Interviewer: The target is a bacterial peptidase C39 domain-containing protein.

Target sequence: MSLKYYPQETEYSCGPAAMRIALSGLKIEKSEEELIKLLNTSAKHGTYFQDFILLTKKLKLSYISEANSSISNLTNLLKNKYIIIICYYSKKEQCDHFSVVKKMDKENIYFSDPWFGQNHKYSLSYFQTIWRNIGRPNPAKKWFLAIKK

Starting minibinder: QETLRELRRRFYREYDEFKEARGADLLASEDLDEQDEIAFRLYREAQRAFDEKYGGSPQAELIRELFAEMRQ

Modelled complex:
């Protein structure tokens, strides 16, 4: 309930839009246009993982970012009041995609998603098959960024 | 002299170009495990190409640092 929803404004700006949603949960308001600049986002490469980390450091936020994570780790991070950005491969859109974890239950993970909407969900079993990326810039599995004030 | 940040950005750019030149098989695949295999192979090939191109100089230490950082 603390997240404000902002749909992405372009086809390539899911990273800035996801960061905008996440930062709003920390009561930090920035426009997508501003975040495109701060994250060095472009239509050619989207948003790199490292540029999220650099911005998080610049904003002096507490953060944890790792690959090869797990659903249980995401659960623990949510319990500890982190706001979580993940990267998954959207089979429908055939691209890597950033989204913000809203909540999880025993069967599903729920997103405030800059493309699919503020109440987008996948089953946990399906999500674990798509929780990977083929760029950004390196391929990875089960990557996340968790931020907190 | 190039900083680690500048070197990282150059690697990212060259890796994106590497994938563009060789990415048809990656994007044509609808099998996610095959996509992963192709993506990780391209990544390793791009790292080797980058190291071969730039690794024989004072930049060798920065390149090692860069790739250590990227291992997670």
């Amino acid at each position: 309930m603390s997240l404000k929803y902002y749909p992405q404004e372009t086809e390539y700006s899911c990273g800035p839009a996801a960061m905008r949603i996440a930062l709003s949960g920390l009561k930090i308001e920035k426009s997508e246009e501003e975040l495109i600049k701060l994250l060095n986002t472009s239509a050619k490469h989207g948003t790199y993982f490292q540029d999220f980390i650099l911005l998080t450091k610049k904003l002096k936020l507490s953060y944890i970012s790792e690959a090869n994570s797990s659903i249980s780790n995401l659960t623990n991070l949510l319990k500890n009041k982190y706001i979580i950005i993940i990267c998954y491969y959207s089979k429908k859109e055939q691209c890597d995609h950033f989204s913000v974890v809203k909540k999880m239950d025993k069967e599903n993970i729920y997103f405030s998603d800059p493309w699919f909407g503020q109440n987008h969900k996948y089953s946990l079993s399906y999500f674990q098959t798509i929780w990977r990326n083929i760029g950004r810039p390196n391929p990875a599995k089960k990557w996340f960024l968790a931020i907190k004030k | 002299q190039e900083t680690l940040r500048e070197l990282r950005r150059r690697f990212y750019r060259e890796y994106d170009e590497f994938k563009e030149a060789r990415g048809a098989d990656l994007l044509a695949s609808e099998d996610l495990d095959e996509q992963d295999e192709i993506a990780f192979r391209l990544y390793r090939e791009a790292q080797r190409a980058f190291d071969e191109k730039y690794g024989g100089s004072p930049q060798a230490e920065l390149i090692r640092e860069l790739f250590a950082e990227m291992r997670q």

Designer: Every structure and outcome here is a computed prediction, and none is a laboratory measurement.

Interviewer: What does D to F at position 36, in the binder's second helix, do?

Designer: It is predicted to strengthen binding greatly. The aspartate forms salt bridges with the target's R132 and K141, whereas the phenylalanine lies against P139, A140 and K141. Covering this proline, alanine and lysine with a nonpolar ring is probably worth more than the charge pairing it displaces. This mutant becomes the parent, the design on which further substitutions are made.

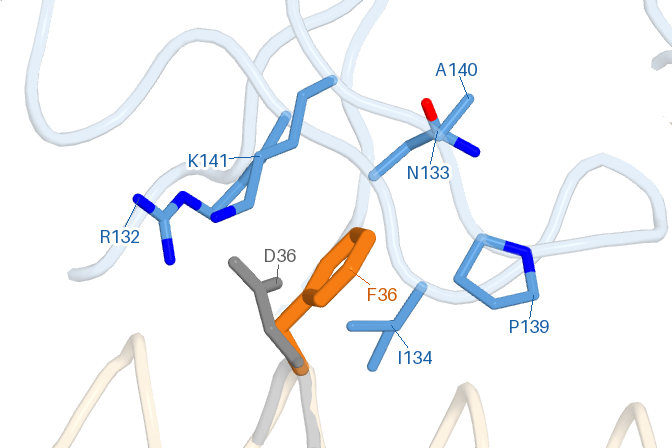
D to F at position 36, with the old side chain gray, the new one orange and target residues, including R132, P139, A140 and K141, blue. Dashes in these pictures mark polar contacts in a single prediction; the text counts only contacts that most of the models share.

Interviewer: And Q to L at position 35, next door?

Designer: That is a predicted loss. The glutamine hydrogen-bonds to the target's Y89 and rests against both Y89 and I134. Leucine has no polar group to offer and keeps only I134. The backbone hydrogen bond from binder L32 to target R132 also goes, so the glutamine may help seat this end of the helix. Q35 stays.

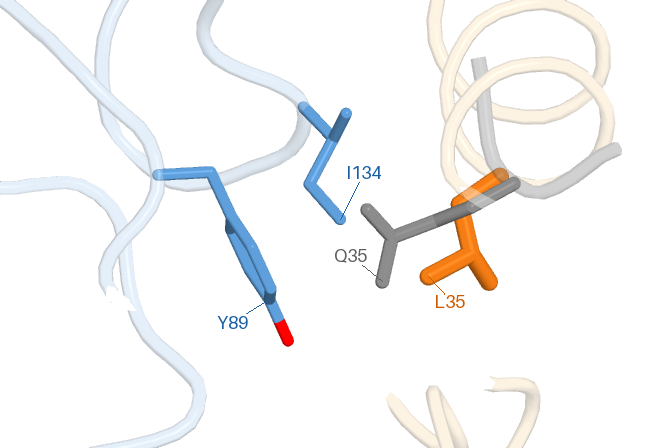
Q to L at position 35, beside target Y89 and I134.

Interviewer: What about Y to F at position 12, in the first helix?

Designer: The modelled interface deteriorates. Either ring touches the target's Y48 and P137, so the local contacts don't explain why the hydroxyl matters. Elsewhere, binder R9 loses its salt bridge to target D51, and binder K19 its hydrogen bond to the P137 backbone, which could reflect a small shift of the helix. The parent keeps its tyrosine.

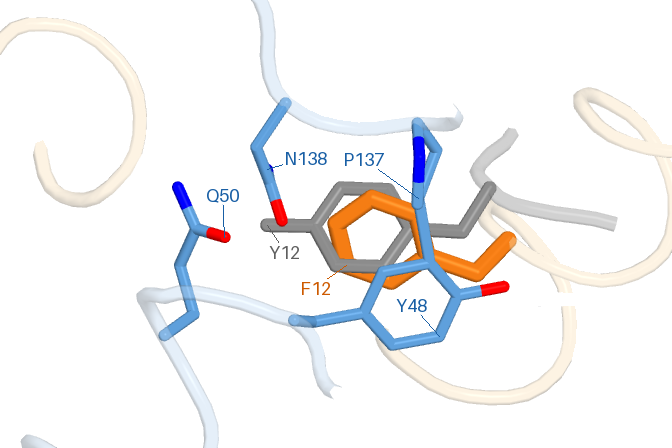
Y to F at position 12, near target Y48, Q50 and P137.

Interviewer: How does A to R at position 39 fare?

Designer: It is predicted to be severely damaging. The alanine, in the second helix, nestles against the target's I134 and P139. With arginine, the binder cannot be placed reliably, so there are no new contacts to interpret. A long, charged side chain probably has no room where a methyl group fits, and the alanine is retained.

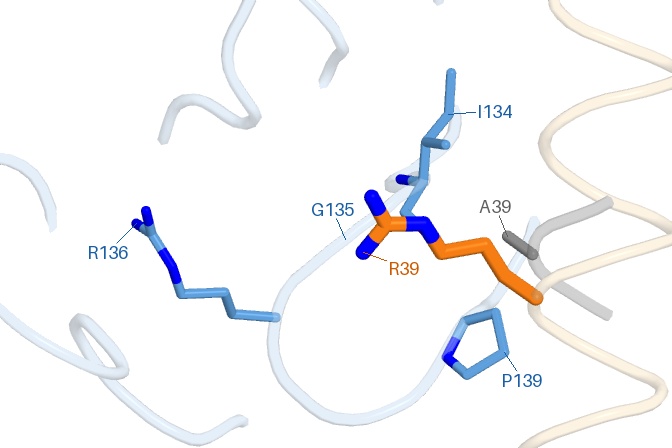
A to R at position 39, with target I134, G135, R136 and P139.

Interviewer: Back in the first helix, what comes of Y to N at position 15?

Designer: It is predicted to weaken binding. The tyrosine lies against the target's P137 and N138, while the shorter asparagine only grazes P137. Proline makes a good partner for an aromatic face, and a small amide presumably covers it poorly. The parent is unchanged.

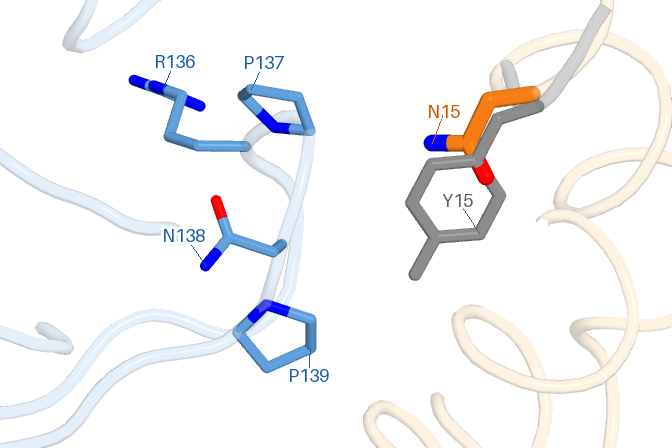
Y to N at position 15, alongside target R136 through P139.

Interviewer: What happens with Q to E at position 72, the binder's C-terminal residue?

Designer: This gives a predicted loss, so the glutamine stays. It only brushes the target's A67, and glutamate finds no lasting partner. Binder M70 also loses touch with target N138, but such marginal contacts offer no clear explanation.

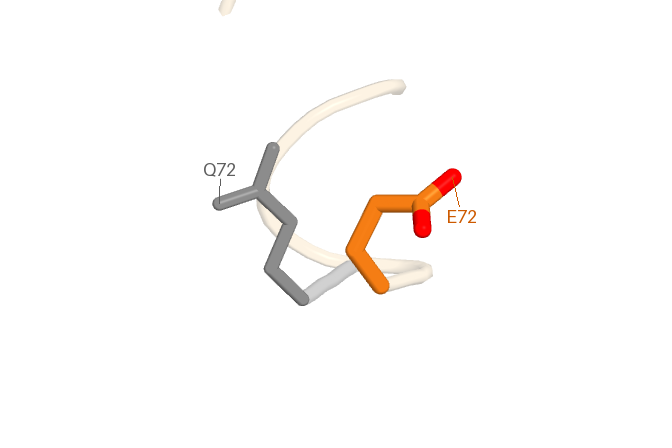
Q to E at position 72, with no target residue near enough to be drawn.

Interviewer: And K to R at position 19, in the first helix?

Designer: The modelled interface improves. Lysine hydrogen-bonds to the target's backbone at P137, and arginine does so at I134 instead. Meanwhile binder Y15 takes up the bond to P137, and binder D16 gains a hydrogen bond to target H45 and contact with K44. Arginine's longer reach may allow its neighbors to settle into these positions. This mutant is the new parent.

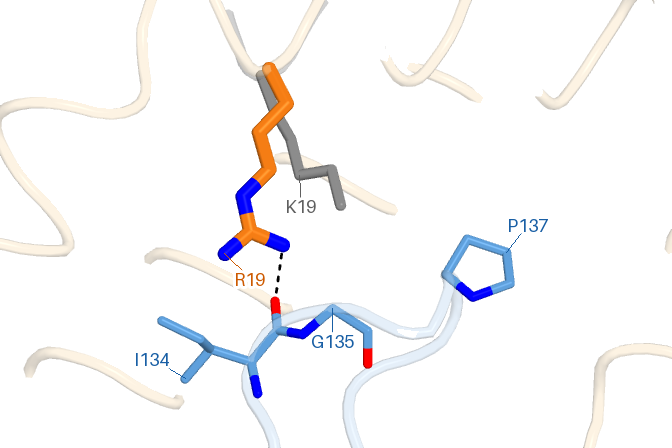
K to R at position 19, near target I134, G135 and P137.

Interviewer: What does L to M at position 32, early in the second helix, do?

Designer: It is predicted to weaken binding sharply. Leucine sits against the target's Y89 and K91, with its backbone hydrogen-bonded to R132. Methionine touches more of the target, extending to I130, but that backbone bond is gone, as are the bonds from binder Y15 to target P137 and binder D16 to target H45. Leucine's compact, branched shape may position the helix better, and it stays.

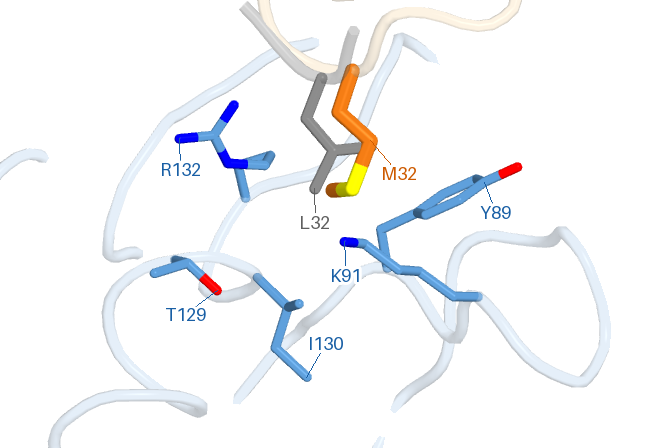
L to M at position 32, among target Y89, K91, I130 and R132.

Interviewer: How about E to F at position 20, in the first helix?

Designer: That is predicted to be tolerated, with essentially no change. The glutamate's salt bridge to target K44 disappears, and the phenylalanine makes no consistent contact. The charge pair seems to contribute little, perhaps because water competes for both partners. The parent keeps E20.

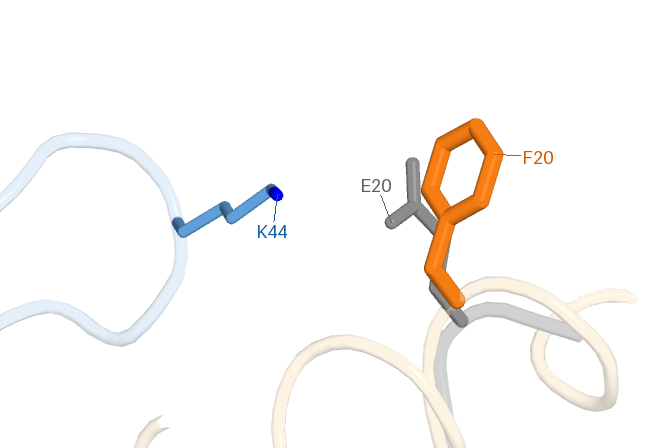
E to F at position 20, shown with target K44.

Interviewer: What follows from Y to D at position 43, in the second helix?

Designer: A large predicted loss. The tyrosine spreads across the target's P137, N138 and P139, whereas aspartate reaches only P139. Binder Y15 and D16 again lose their bonds to target P137 and H45. A short, charged group is probably a poor cover for this proline-rich loop, so Y43 remains.

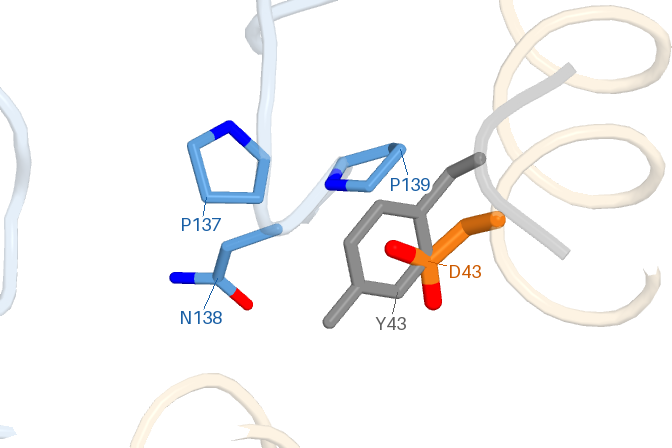
Y to D at position 43, facing target P137, N138 and P139.

Interviewer: And Y to W at position 15?

Designer: It is predicted to be damaging. Tryptophan still lies against the target's P137, but its hydrogen bond goes to the backbone of G135, where the tyrosine's goes to P137. Binder R19 loses its bond to target I134. With asparagine apparently too small here, tryptophan may be bulky enough to displace a neighbor. The substitution is dropped.

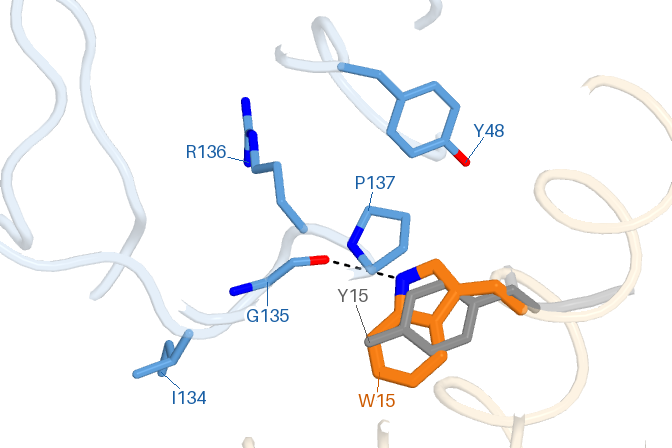
Y to W at position 15, near target Y48, I134, G135 and P137.

Interviewer: What about the adjacent residue, with D to L at position 16?

Designer: The modelled interface deteriorates badly. Aspartate hydrogen-bonds to the target's H45 and Y48 and also touches K44. Leucine is similar in shape but cannot accept hydrogen bonds, and it makes only glancing contact with Y48. This patch appears to need a polar partner, so the parent keeps D16.

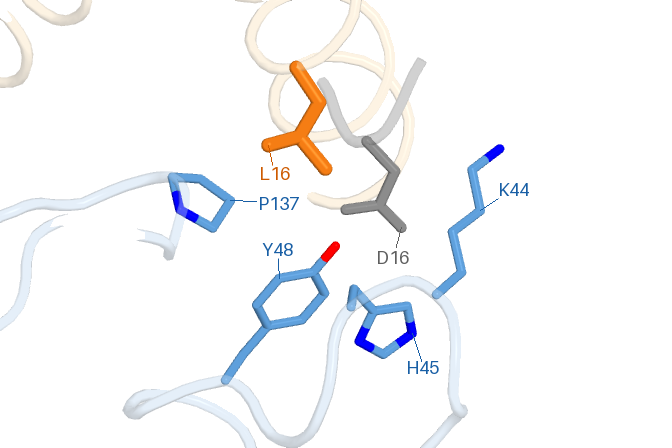
D to L at position 16, with target K44, H45 and Y48.

Interviewer: How does Q to I at position 35 turn out?

Designer: As a large predicted loss, so Q35 is kept. Like leucine, isoleucine holds on to the target's I134 but gives up Y89, and the backbone bond from binder L32 to target R132 vanishes again. Together the two mutants suggest that nonpolar contact cannot replace the glutamine's reach and hydrogen bond.

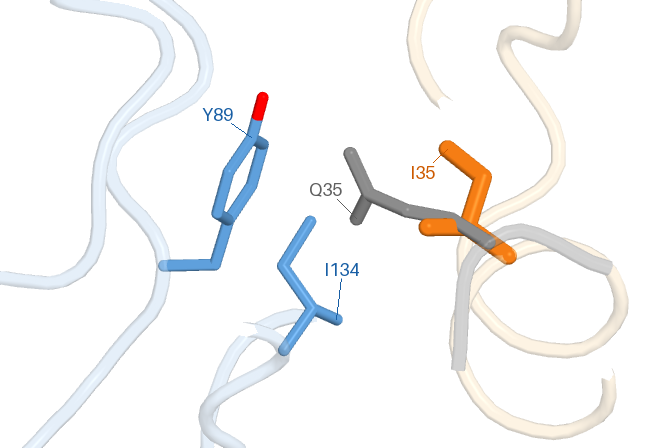
Q to I at position 35, next to target Y89 and I134.

Interviewer: And F to W at position 40, also in the second helix?

Designer: It is predicted to be highly damaging. Both rings touch the target's P139, so the added bulk brings no new partner, while binder Y15 loses its bond to target P137 and binder D16 its contact with target K44. Tryptophan might disturb how the helices sit together, though the contacts don't account for so large an effect. F40 stays.

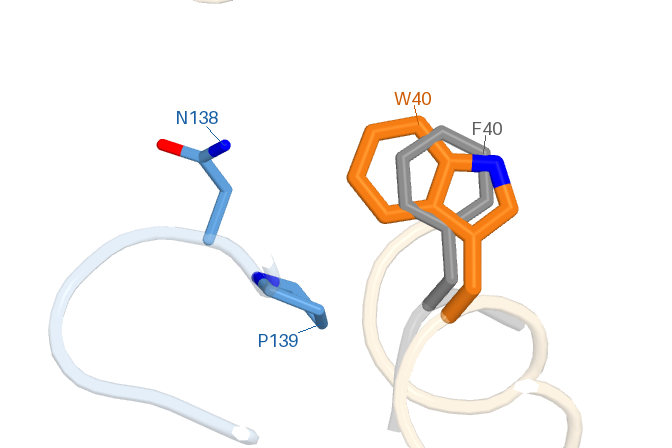
F to W at position 40, beside target N138 and P139.

Interviewer: What happens with Y to F at position 15 together with M to E at position 70?

Designer: The pair is predicted to be advantageous. Phenylalanine keeps a ring against the target's P137 but gives up the tyrosine's hydrogen bond. In the third helix, glutamate does what methionine does, touching P137 and bonding through its backbone to N138. Elsewhere, binder R8 gains contact with target Q50 and L54. Neither substitution appears alone, so the credit cannot be divided, and both enter the parent.

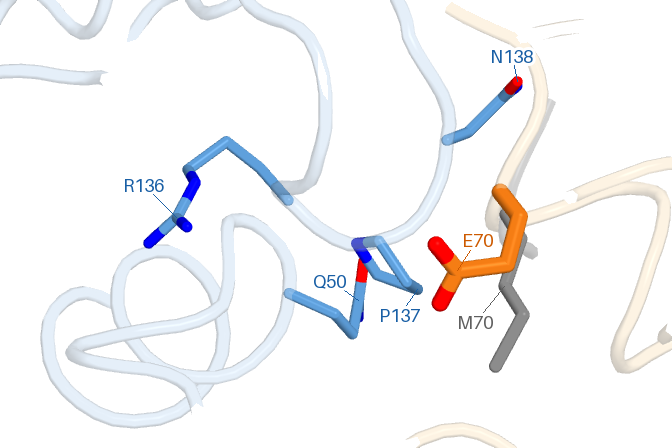
M to E at position 70, near target Q50, R136, P137 and N138.

Interviewer: What does F to W at position 11, in the first helix, bring?

Designer: A predicted gain, and the tryptophan is carried forward. Old and new rings alike only skim the target's P137, and binder R9 actually loses its salt bridge to target D51. The contacts leave this improvement unexplained.

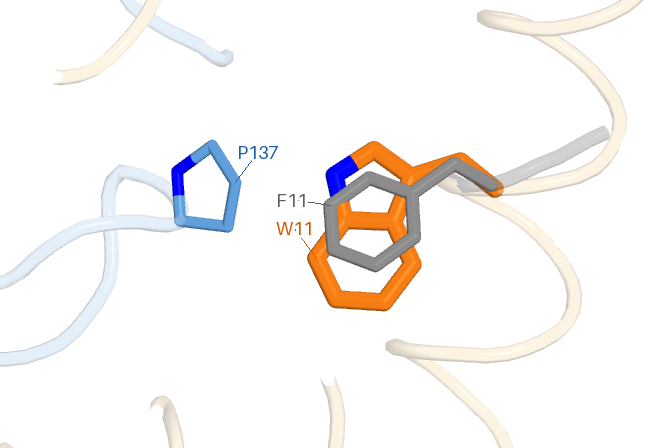
F to W at position 11, shown with target P137.

Interviewer: And Y to E at position 12?

Designer: That is predicted to weaken binding greatly. Tyrosine spans the target's Y48 and P137, whereas glutamate keeps only Y48, and binder R19 loses the hydrogen bonds it now makes to target Y48 and the G135 backbone. The ring probably matters for reaching the proline, although the phenylalanine mutant suggests a ring alone is not enough. Y12 remains.

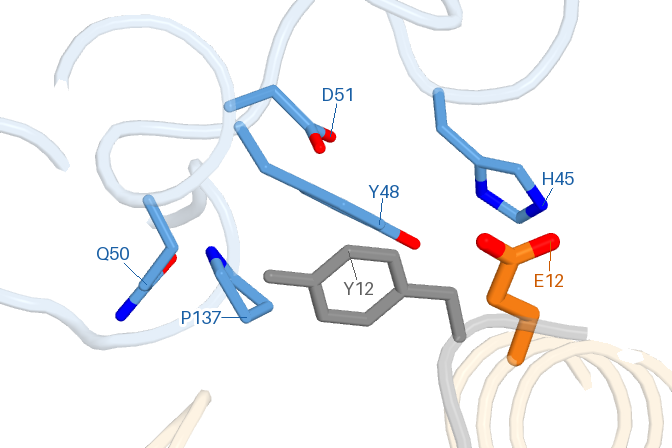
Y to E at position 12, among target H45, Y48, D51 and P137.

Interviewer: What about L to R at position 32?

Designer: The modelled interface deteriorates steeply. Leucine in this parent touches the target's Y89, K91 and I130. Arginine keeps the backbone bond to target R132 but leaves those other residues, and it brings its positive charge close to that of R132. Repulsion may add to the cost, but since uncharged methionine also fares badly, leucine's shape seems important. It stays.

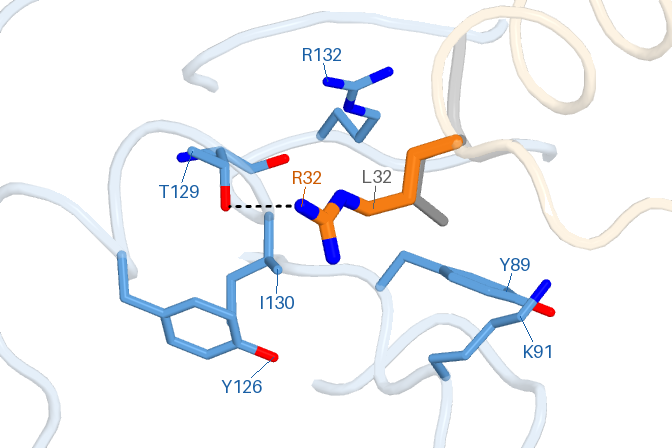
L to R at position 32, with target Y89, K91, I130 and R132.

Interviewer: How does Y to D at position 43 fare in the current parent?

Designer: It is predicted to be damaging again, though less severely. This time the aspartate hydrogen-bonds to the target's N138 backbone as well as touching P139, which may soften the loss. It still lacks the tyrosine's contact with P137, and binder Q35 loses its bond to target Y89. The parent keeps Y43.

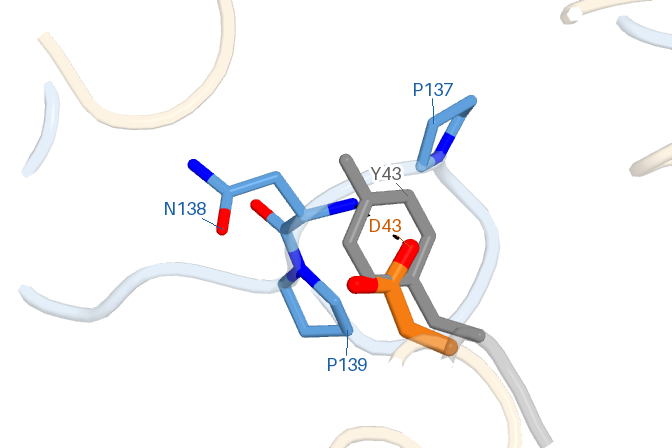
Y to D at position 43 in the current parent, beside target P137, N138 and P139.

Interviewer: Which design comes out best overall?

Designer: That same parent, which carries F to W at position 11, Y to F at position 15, K to R at position 19, D to F at position 36 and M to E at position 70. It is predicted to bind far more strongly than the starting design, with a confidently modelled interface.

Its sequence: QETLRELRRRWYREFDEFREARGADLLASEDLDEQFEIAFRLYREAQRAFDEKYGGSPQAELIRELFAEERQ

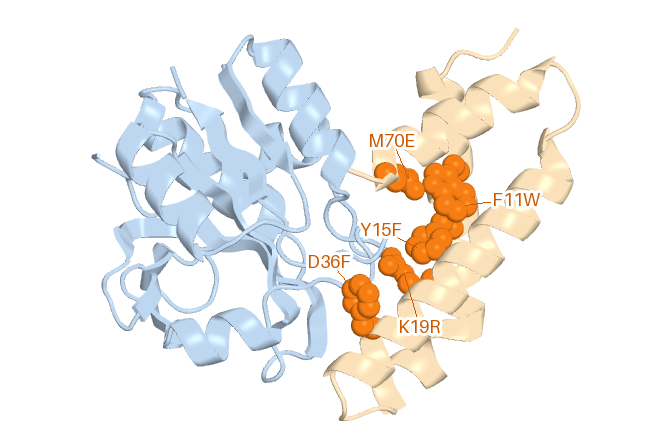
The whole final complex, with the target pale blue, the binder pale orange and side chains that differ from the start as orange spheres.

Interviewer: So what does this target want from a binder?

Designer: Above all, the predictions favor well-fitted aromatic rings along the target's loop from P137 to K141. On the binder, that means phenylalanine at 36, tyrosine at 12 and 43, and a six-membered ring at 15. Alanine suits the spot at 39 against target I134 and P139, and leucine at 32 suits the patch around target Y89 and K91. Tryptophan at 11 is also favored, for unclear reasons.

The favored polar residues are hydrogen-bonding ones: binder D16 for target H45 and Y48, binder Q35 for target Y89, and binder R19 for the target's backbone around I134 and G135. Salt bridges from positions 20 and 36 appear dispensable.

The predictions argue against nonpolar replacements at binder positions 16 and 35, acidic residues in place of the rings at 12 and 43, and arginine at 32 or 39. They also disfavor tryptophan at 15 or 40, and even the modest changes to phenylalanine at 12 and methionine at 32.